The starting design is an antibody Fv that lies across a largely helical face of a DUF3303 domain-containing protein from Burkholderiaceae.

Target sequence: MTKLWMLNIQGPDDVVAAPSKEDADKVASAFNAYWSAYLAKQRAQSVADGRNPDHWPTVTAVVIEWDGSASEHAESVAKYWPEYAEYLKFDAARTGASS

Starting design: VH: EVQLVESGGGLVQPGGSLRLSCAASGFSLTISLMNWVRQAPGKGLEWVGEINFPVKYTTTHYAESVKGRFTISRDDSKNSLYLQMNSLKTEDTAVYYCARIDLPASFLTEDDEDLDPWGQGTTVTVSS VL: DIVMTQTPLSLSVTPGQPASISCKSSQSVVDDFGITLLNWVLQKPGQSPQRLIYEVSNRASGVPDRFSGSGSGTDFTLKISRVEAEDVGVYYCMQNYLKPTFGQGTKLEIK

The predicted pose of the binder on its target:
């Protein structure tokens, strides 16, 4: 039985089905690199403005098994995955981001 | 090809309103940090504001000189960015550019290395 | 806001000669990941701005190798090894560590 996979986006609590575990892992890594950098910038800007930097949420993608039907999985991949795959523009390995 | 095209500039009286548009092609606004930058006649470049379009969390930030008067928004169906300008002042007279000024380019893949495009600009004149 | 100070504000250069533009930031422009977010932008006469250099020293696509950027801390330099007529315009340094801010611009002209 072939396992199906998805991203669980913690923070906004979104889910999106992934074509494979490999694709999910790559996009999650890139997504997390992007959001970590973006939120670090926003917190630094808040400090510079004399505002509370802790106001900004944490946003994290986690790879988990899909818990729905295979047909719902395929539908989710077709509808939503292309947008999340765009995060591959951010190559976490090229940024020197440490795990 | 990556391209940004501004429109909607014109002549307006002080206290008036104007809406600028920026149409993006060749890339998605979905994860881009998009910016408005202006240039008053004979002056240098001045940042106006930014909008981030991550899937769920859209945020905006503004220069103090325009905060409360200008609003940046987007329309995903048109892959377009907007600047709503209210309570215009003569000092708002400028060429307005939309531009992608994103996170560090070293985060980007080789295919996206030129993802810092600027539009051609649209002119706003605020005059009695 | 981070103030970017350029010197000189104007350059007049004989074609084929080198040019150098200095930019100083009022504070660090290094992010939490160790990346220095200092850029150079060129606005040619009658045109919109275009990116030349990002992250201190990386040339944007299509930028000739006669353009080079260097610097560290708060002091940065753009160099043109051999100025050509097409290099005329206004050069801005810009930081995008925080709210983007620009230097005053350096106007480059041919003698």
């Amino acid at each position: 039985m072939t396992k199906l996979w998805m991203l669980n986006i913690q923070g906004p609590d979104d889910v999106v089905a992934a074509p494979s575990k490999e694709d999910a892992d790559k996009v999650a890594s890139a997504f997390n690199a992007y959001w970590s950098a973006y939120l670090a910038k926003q917190r630094a800007q808040s400090v510079a403005d004399g505002r509370n930097p802790d106001h900004w949420p944490t946003v994290t993608a986690v790879v988990i098994e899909w818990d729905g039907s295979a047909s719902e999985h395929a539908e989710s991949v077709a509808k939503y995955w292309p947008e999340y795959a765009e995060y591959l523009k951010f190559d976490a390995a090229r940024t020197g981001a440490s795990s | 090809e990556v391209q940004l095209v501004e429109s909607g500039g014109g002549l307006v009286q002080p206290g008036g309103s104007l809406r600028l548009s920026c149409a993006a092609s060749g890339f998605s606004l979905t994860i881009s940090l998009m910016n408005w930058v202006r240039q008053a006649p004979g002056k240098g470049l001045e940042w106006v504001g930014e909008i981030n379009f991550p899937v769920k969390y859209t945020t905006t930030h503004y220069a103090e000189s325009v905060k409360g008067r200008f609003t940046i928004s987007r329309d995903d169906s048109k892959n377009s960015l907007y600047l709503q300008m209210n309570s215009l002042k003569t000092e708002d007279t400028a060429v307005y550019y939309c531009a992608r000024i994103d996170l560090p380019a070293s985060f980007l893949t080789e295919d996206d290395e030129d993802l810092d495009p600027w539009g051609q600009g649209t002119t706003v004149t605020v005059s009695s | 806001d981070i103030v970017m100070t350029q010197t000189p504000l104007s350059l007049s250069v004989t074609p084929g000669q080198p040019a150098s533009i200095s930019c100083k930031s009022s504070q660090s422009v290094v992010d939490d990941f160790g990346i220095t977010l200092l850029n150079w932008v060129l606005q040619k006469p009658g045109q919109s701005p275009q990116r030349l250099i990002y992250e201190v020293s990386n040339r944007a696509s299509g930028v000739p190798d006669r353009f080079s950027g260097s610097g560290s801390g708060t002091d940065f330099t753009l160099k043109i090894s051999r100025v050509e007529a097409e290099d005329v315009g206004v050069y801005y340094c810009m930081q995008n560590y925080l709210k983007p801010t620009f230097g005053q611009g350096t106007k480059l002209e041919i003698k």

Every structure and binding outcome here comes from computation, not experiment. Numbering is sequential along each chain.

The heavy-chain loops surround target Tyr34, Trp35 and Tyr38 and reach the segment from Glu83 to Thr95. The light chain rests on target Ser36, Ala37, Ala44 and Gln45. Each step mutates the best design so far, called the reference, which only an improvement replaces.

## Step 1: Both chains

Heavy-chain Asn52→Leu/Leu103→Pro accompanies light-chain Phe33→Asp. Originally, the asparagine hydrogen-bonds to target Tyr38, the leucine covers target Tyr34, Ala37 and Tyr38, and the phenylalanine meets target Ser36 and Ala37. The substitutions greatly reduce predicted affinity. No reliable pose emerges, so their effects cannot be separated.

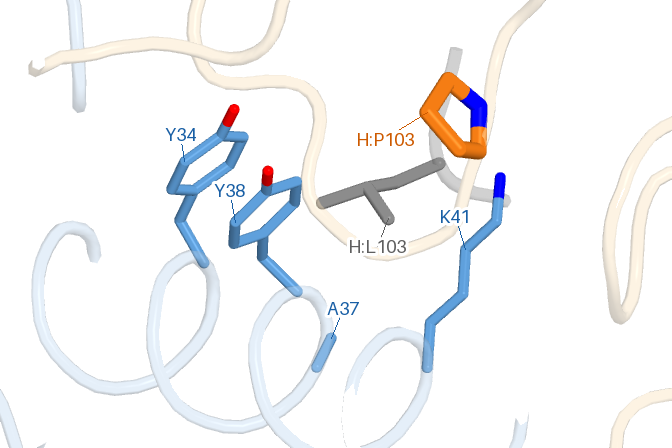
Heavy-chain Leu103→Pro is overlaid on the earlier pose, with the old side chain gray, the new orange, and target Tyr34, Ala37 and Tyr38 blue. These views use one predicted model apiece and draw its polar contacts as dashes; the text goes by what most predictions agree on, which may be fewer bonds.

## Step 2: Three heavy-chain loops

Heavy-chain Ile31→Tyr/Tyr57→Leu/Leu108→Tyr alters residues that touch, respectively, target Glu86, Tyr87 and Phe90; Pro12 and Trp35; and Lys89, Phe90 and Arg94. With these mutations, the design is expected to bind about equally well. Each position keeps some partners, and gains elsewhere may offset lost contacts with target Tyr38.

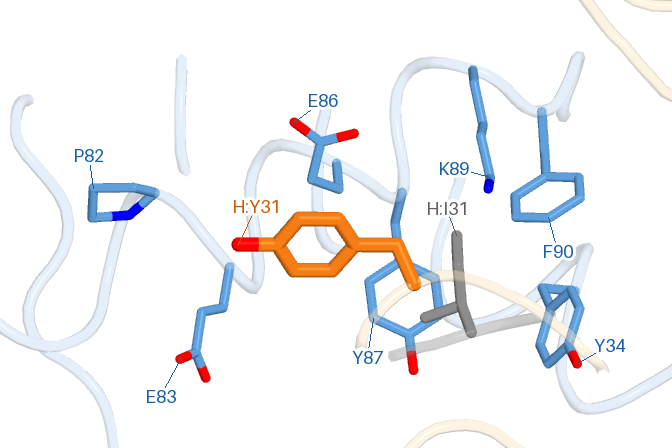
Heavy-chain Ile31→Tyr is shown with target Glu83, Glu86 and Lys89.

## Step 3: Heavy-chain 103

Leu103→Ala shortens the side chain lying against target Tyr34, Ala37 and Tyr38. According to the structural model, this decreases binding. The complex cannot be placed with confidence, but alanine is probably too small to cover this hydrophobic patch.

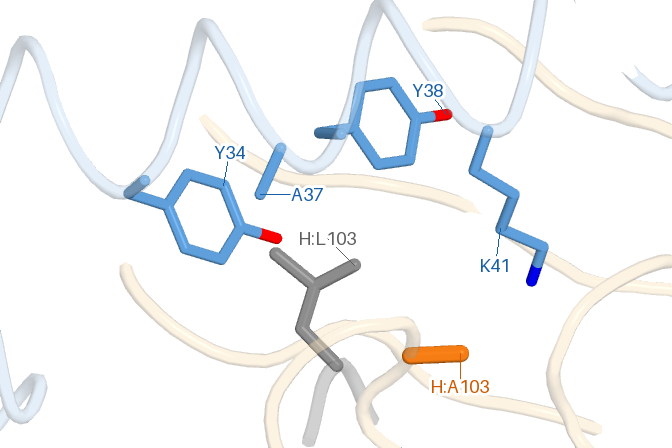
Heavy-chain Leu103→Ala is shown with target Tyr34, Ala37 and Tyr38.

## Step 4: A serine, a leucine and a tyrosine

Heavy-chain Ser28→Arg/Leu115→Asn accompanies light-chain Tyr97→Ala. The serine grazes target Glu86 and Lys89, the leucine has no consistent target partner, and the tyrosine rests on target Ala44. The substitutions sharply reduce computed affinity. Without a dependable pose, the cause remains unresolved.

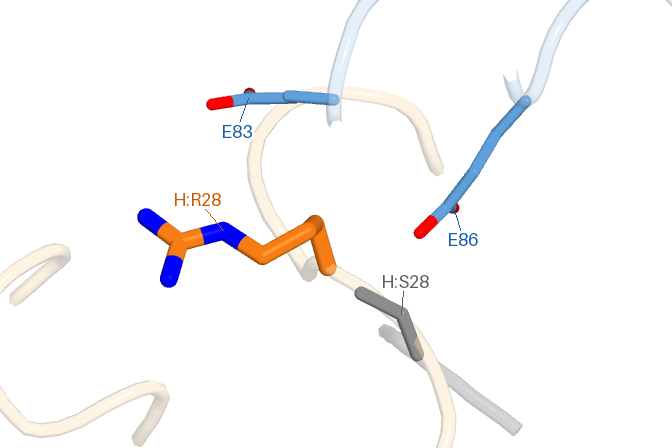
Heavy-chain Ser28→Arg is shown with target Glu83 and Glu86.

## Step 5: Heavy-chain 57

Tyr57→Phe removes the hydroxyl from a ring touching target Pro12 and Trp35. If this mutation is made, the design is predicted to bind better, so it becomes the reference. The ring keeps both partners and adds target Ile9, suggesting that this nonpolar site prefers a ring without a polar tip.

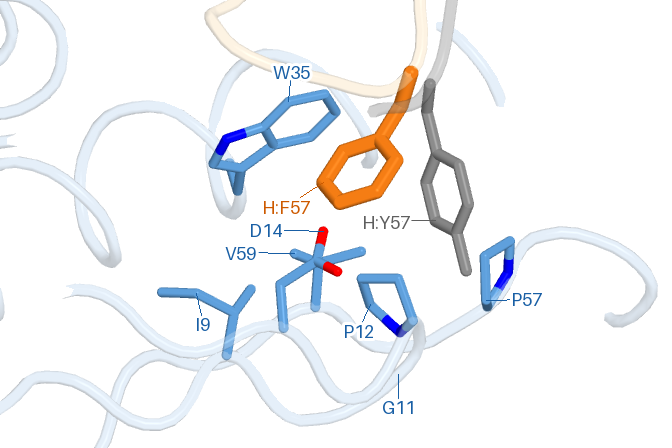
Heavy-chain Tyr57→Phe is shown with target Ile9, Pro12 and Trp35.

## Step 6: Heavy-chain 50

Glu50→Ser removes a carboxylate that initially paired with target Lys41 and now only brushes it and Gln42. In the model, this decreases binding. Serine makes no lasting target contact, and heavy-chain Ile31 and Pro54 lose some packing. Attraction to the lysine may help orient the binder.

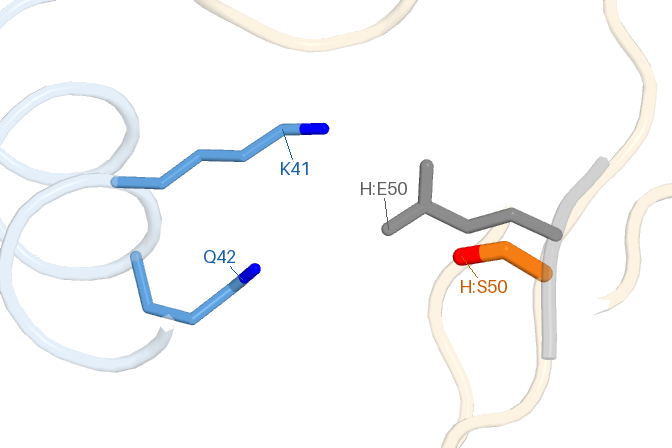
Heavy-chain Glu50→Ser is shown with target Lys41 and Gln42.

## Step 7: Heavy-chain 106

Ser106→Pro replaces a residue that forms a backbone hydrogen bond with target Arg94. The substitution reduces predicted affinity. Proline instead meets target Phe90, while heavy-chain Phe107 loses its backbone bond to target Asp91. The rigid ring may distort the loop.

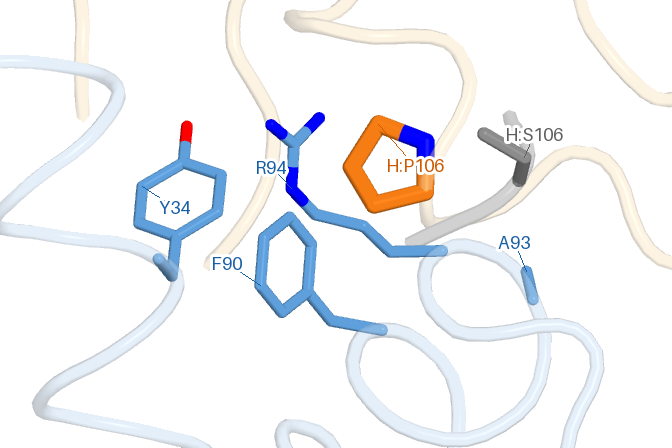
Heavy-chain Ser106→Pro is shown with target Phe90 and Arg94, the old binder overlaid on the new pose.

## Step 8: Heavy-chain 57 revisited

Phe57→Leu replaces the ring contacting target Ile9, Pro12 and Trp35. With this mutation, the design is expected to bind worse. Leucine touches only target Pro57, suggesting that phenylalanine fills the site more fully.

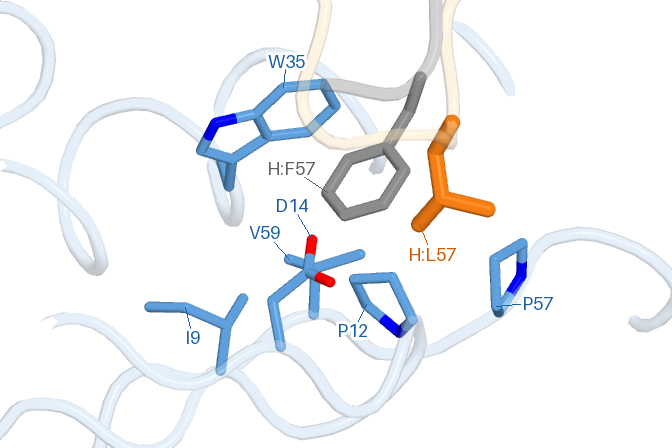
Heavy-chain Phe57→Leu is shown with target Pro12, Trp35 and Pro57.

## Step 9: Hydrophobic exchanges

Heavy-chain Ile31→Val/Pro54→Phe/Phe107→Leu changes residues touching, respectively, target Tyr34, Tyr87 and Lys89; Trp35; and Ala37, Asp91 and Thr95. According to the model, the combination increases binding, and all three mutations enter the reference.

Heavy-chain Phe54 spans target Tyr34, Trp35 and Tyr38. The valine adds target Glu86 and Phe90, while the leucine keeps the backbone bond to target Asp91 and meets Arg94. Broader aromatic packing plausibly contributes, although no mutation is tested alone.

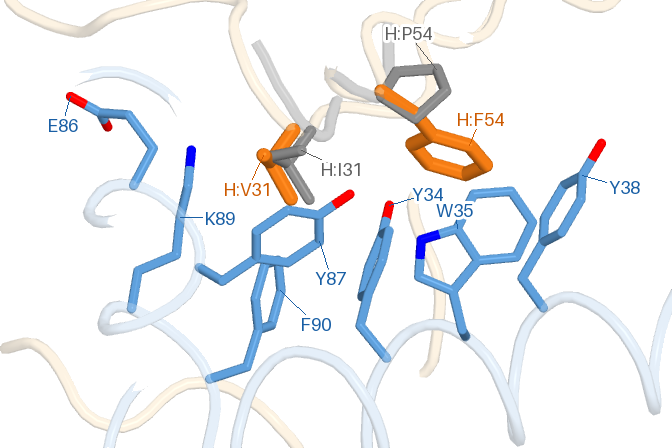
Heavy-chain Ile31→Val/Pro54→Phe is shown with target Tyr34, Trp35, Tyr38 and Tyr87.

## Step 10: Heavy-chain 54, 103 and 107

Phe54→Ala/Leu103→Pro/Leu107→Trp replaces two residues covering target Tyr34 and Tyr38 and one beside target Asp91 and Arg94. The substitutions greatly reduce modelled affinity. Alanine retains only target Trp35, proline disengages, and tryptophan keeps just the backbone bond. Lost packing on the tyrosines is a likely contributor.

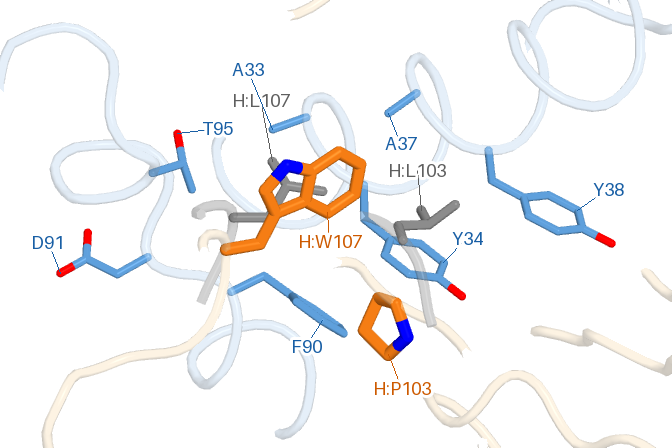
Heavy-chain Leu103→Pro/Leu107→Trp is shown with target Tyr34, Tyr38 and Asp91.

## Step 11: Heavy-chain 108

Leu108→Glu puts a charge where leucine lies against target Lys89 and Phe90. If this mutation is made, the design is predicted to bind better, and it becomes the reference.

Glutamate itself finds no stable target partner. Instead, heavy-chain Ala105 and Ser106 settle against target Arg94 and Phe90, respectively, and light-chain Glu55 forms a salt bridge with that arginine. The benefit therefore seems indirect, perhaps arising from a reseated loop.

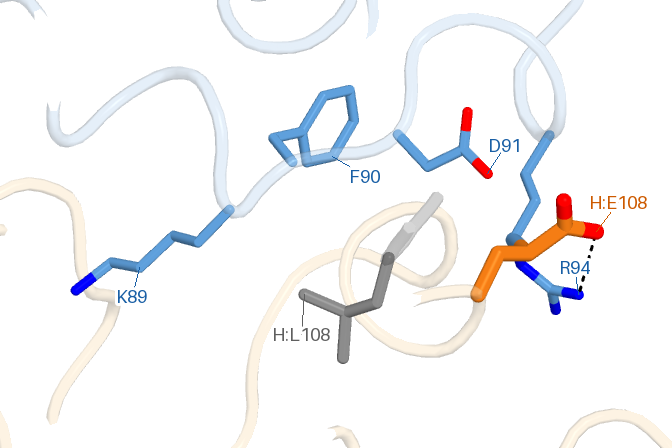
Heavy-chain Leu108→Glu is shown with target Lys89, Phe90 and Arg94.

## Step 12: Heavy-chain 103 revisited

Leu103→Asp introduces a carboxylate where leucine covers target Tyr34, Ala37 and Tyr38. In the model, this strongly decreases binding. Aspartate forms a salt bridge with target Lys41, but the pose shifts and the leucine's contacts vanish. The ion pair apparently cannot replace hydrophobic burial.

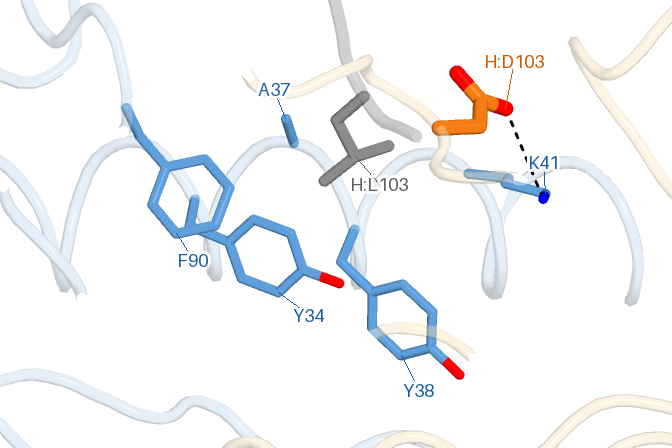
Heavy-chain Leu103→Asp is shown with target Tyr34, Tyr38 and Lys41.

## Step 13: Heavy-chain 33

Leu33→Val shortens a side chain resting on target Tyr38. The substitution greatly reduces predicted affinity. Valine still reaches the tyrosine, but heavy-chain Ser28 and Thr30 lose backbone hydrogen bonds with target Lys89. Branching closer to the backbone may displace the loop.

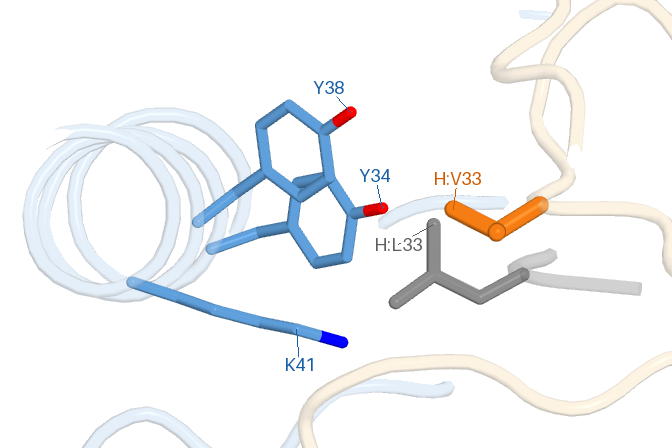
Heavy-chain Leu33→Val is shown with target Tyr34, Tyr38 and Lys41.

## Step 14: Heavy-chain 30 to 32

Thr30→His/Val31→Tyr/Ser32→Met enlarges a stretch that contacts target Tyr34, Glu83, Glu86, Tyr87 and Lys89, mostly through its first two residues. With these mutations, the design is expected to bind far worse. No trustworthy pose results. Crowding is possible, although the same tyrosine is tolerated in the combination of step 2.

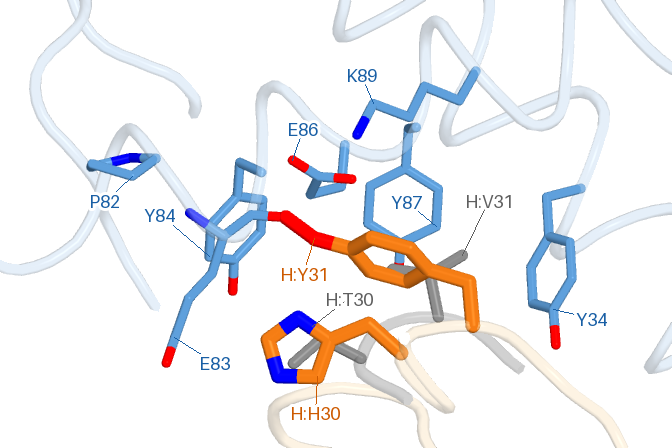
Heavy-chain Thr30→His/Val31→Tyr is shown with target Glu83, Glu86, Tyr87 and Lys89.

## Step 15: Heavy-chain 29

Leu29→Asn replaces a residue that only skims target Lys89. According to the model, this sharply decreases binding. The pose shifts, asparagine meets target Glu83 and Tyr87, and neighboring hydrogen bonds to target Lys89 disappear. Leucine probably supports the loop from within.

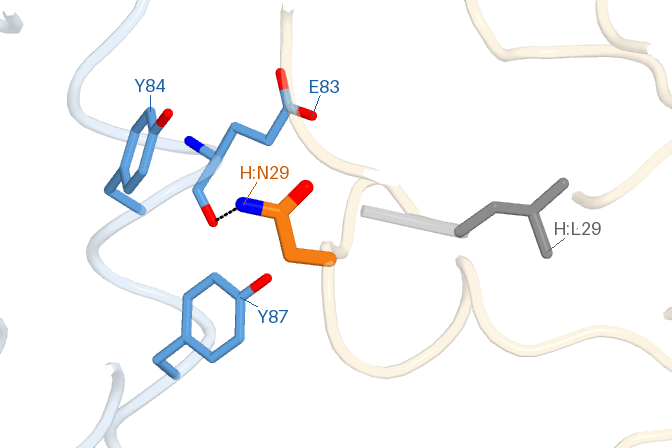
Heavy-chain Leu29→Asn is shown with target Glu83, Tyr84 and Tyr87, the old binder overlaid on the new pose.

## What the predictions favor

The best design is that of step 11, carrying heavy-chain Ile31→Val/Pro54→Phe/Tyr57→Phe/Phe107→Leu/Leu108→Glu. It is predicted to bind far better than the starting design, with moderate confidence in its interface.

Final design: VH: EVQLVESGGGLVQPGGSLRLSCAASGFSLTVSLMNWVRQAPGKGLEWVGEINFFVKFTTTHYAESVKGRFTISRDDSKNSLYLQMNSLKTEDTAVYYCARIDLPASLETEDDEDLDPWGQGTTVTVSS VL: DIVMTQTPLSLSVTPGQPASISCKSSQSVVDDFGITLLNWVLQKPGQSPQRLIYEVSNRASGVPDRFSGSGSGTDFTLKISRVEAEDVGVYYCMQNYLKPTFGQGTKLEIK

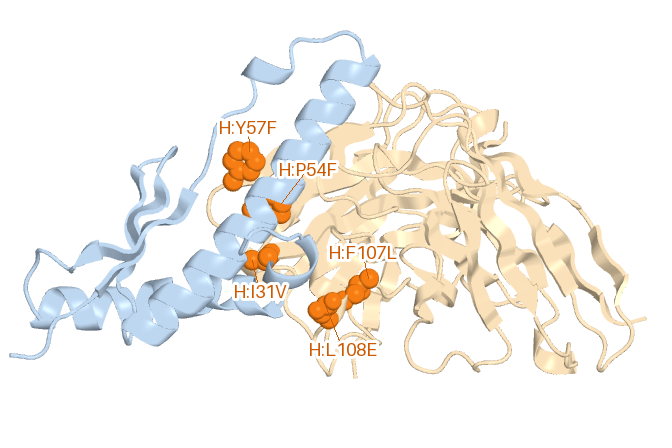
The final complex shows the target in pale blue, the binder in pale orange and the mutated side chains as orange spheres.

The predictions favor hydrophobic cover over target Tyr34, Trp35 and Tyr38, supplied by heavy-chain Leu33, Phe57 and Leu103, together with Phe54, which is tested only in combinations. Around this center, heavy-chain Glu50 and Lys56 and light-chain Glu55 pair with target Lys41, Asp14 and Arg94, respectively, while heavy-chain Ser28 and Thr30 hold target Lys89 through backbone hydrogen bonds.

On the heavy chain, the predictions also favor leucine at 29 and glutamate at 108, despite their scant direct contact. They disfavor small or charged residues at 103, proline at 106, loss of the acid at 50, valine at 33 and simultaneous enlargement of positions 30 to 32.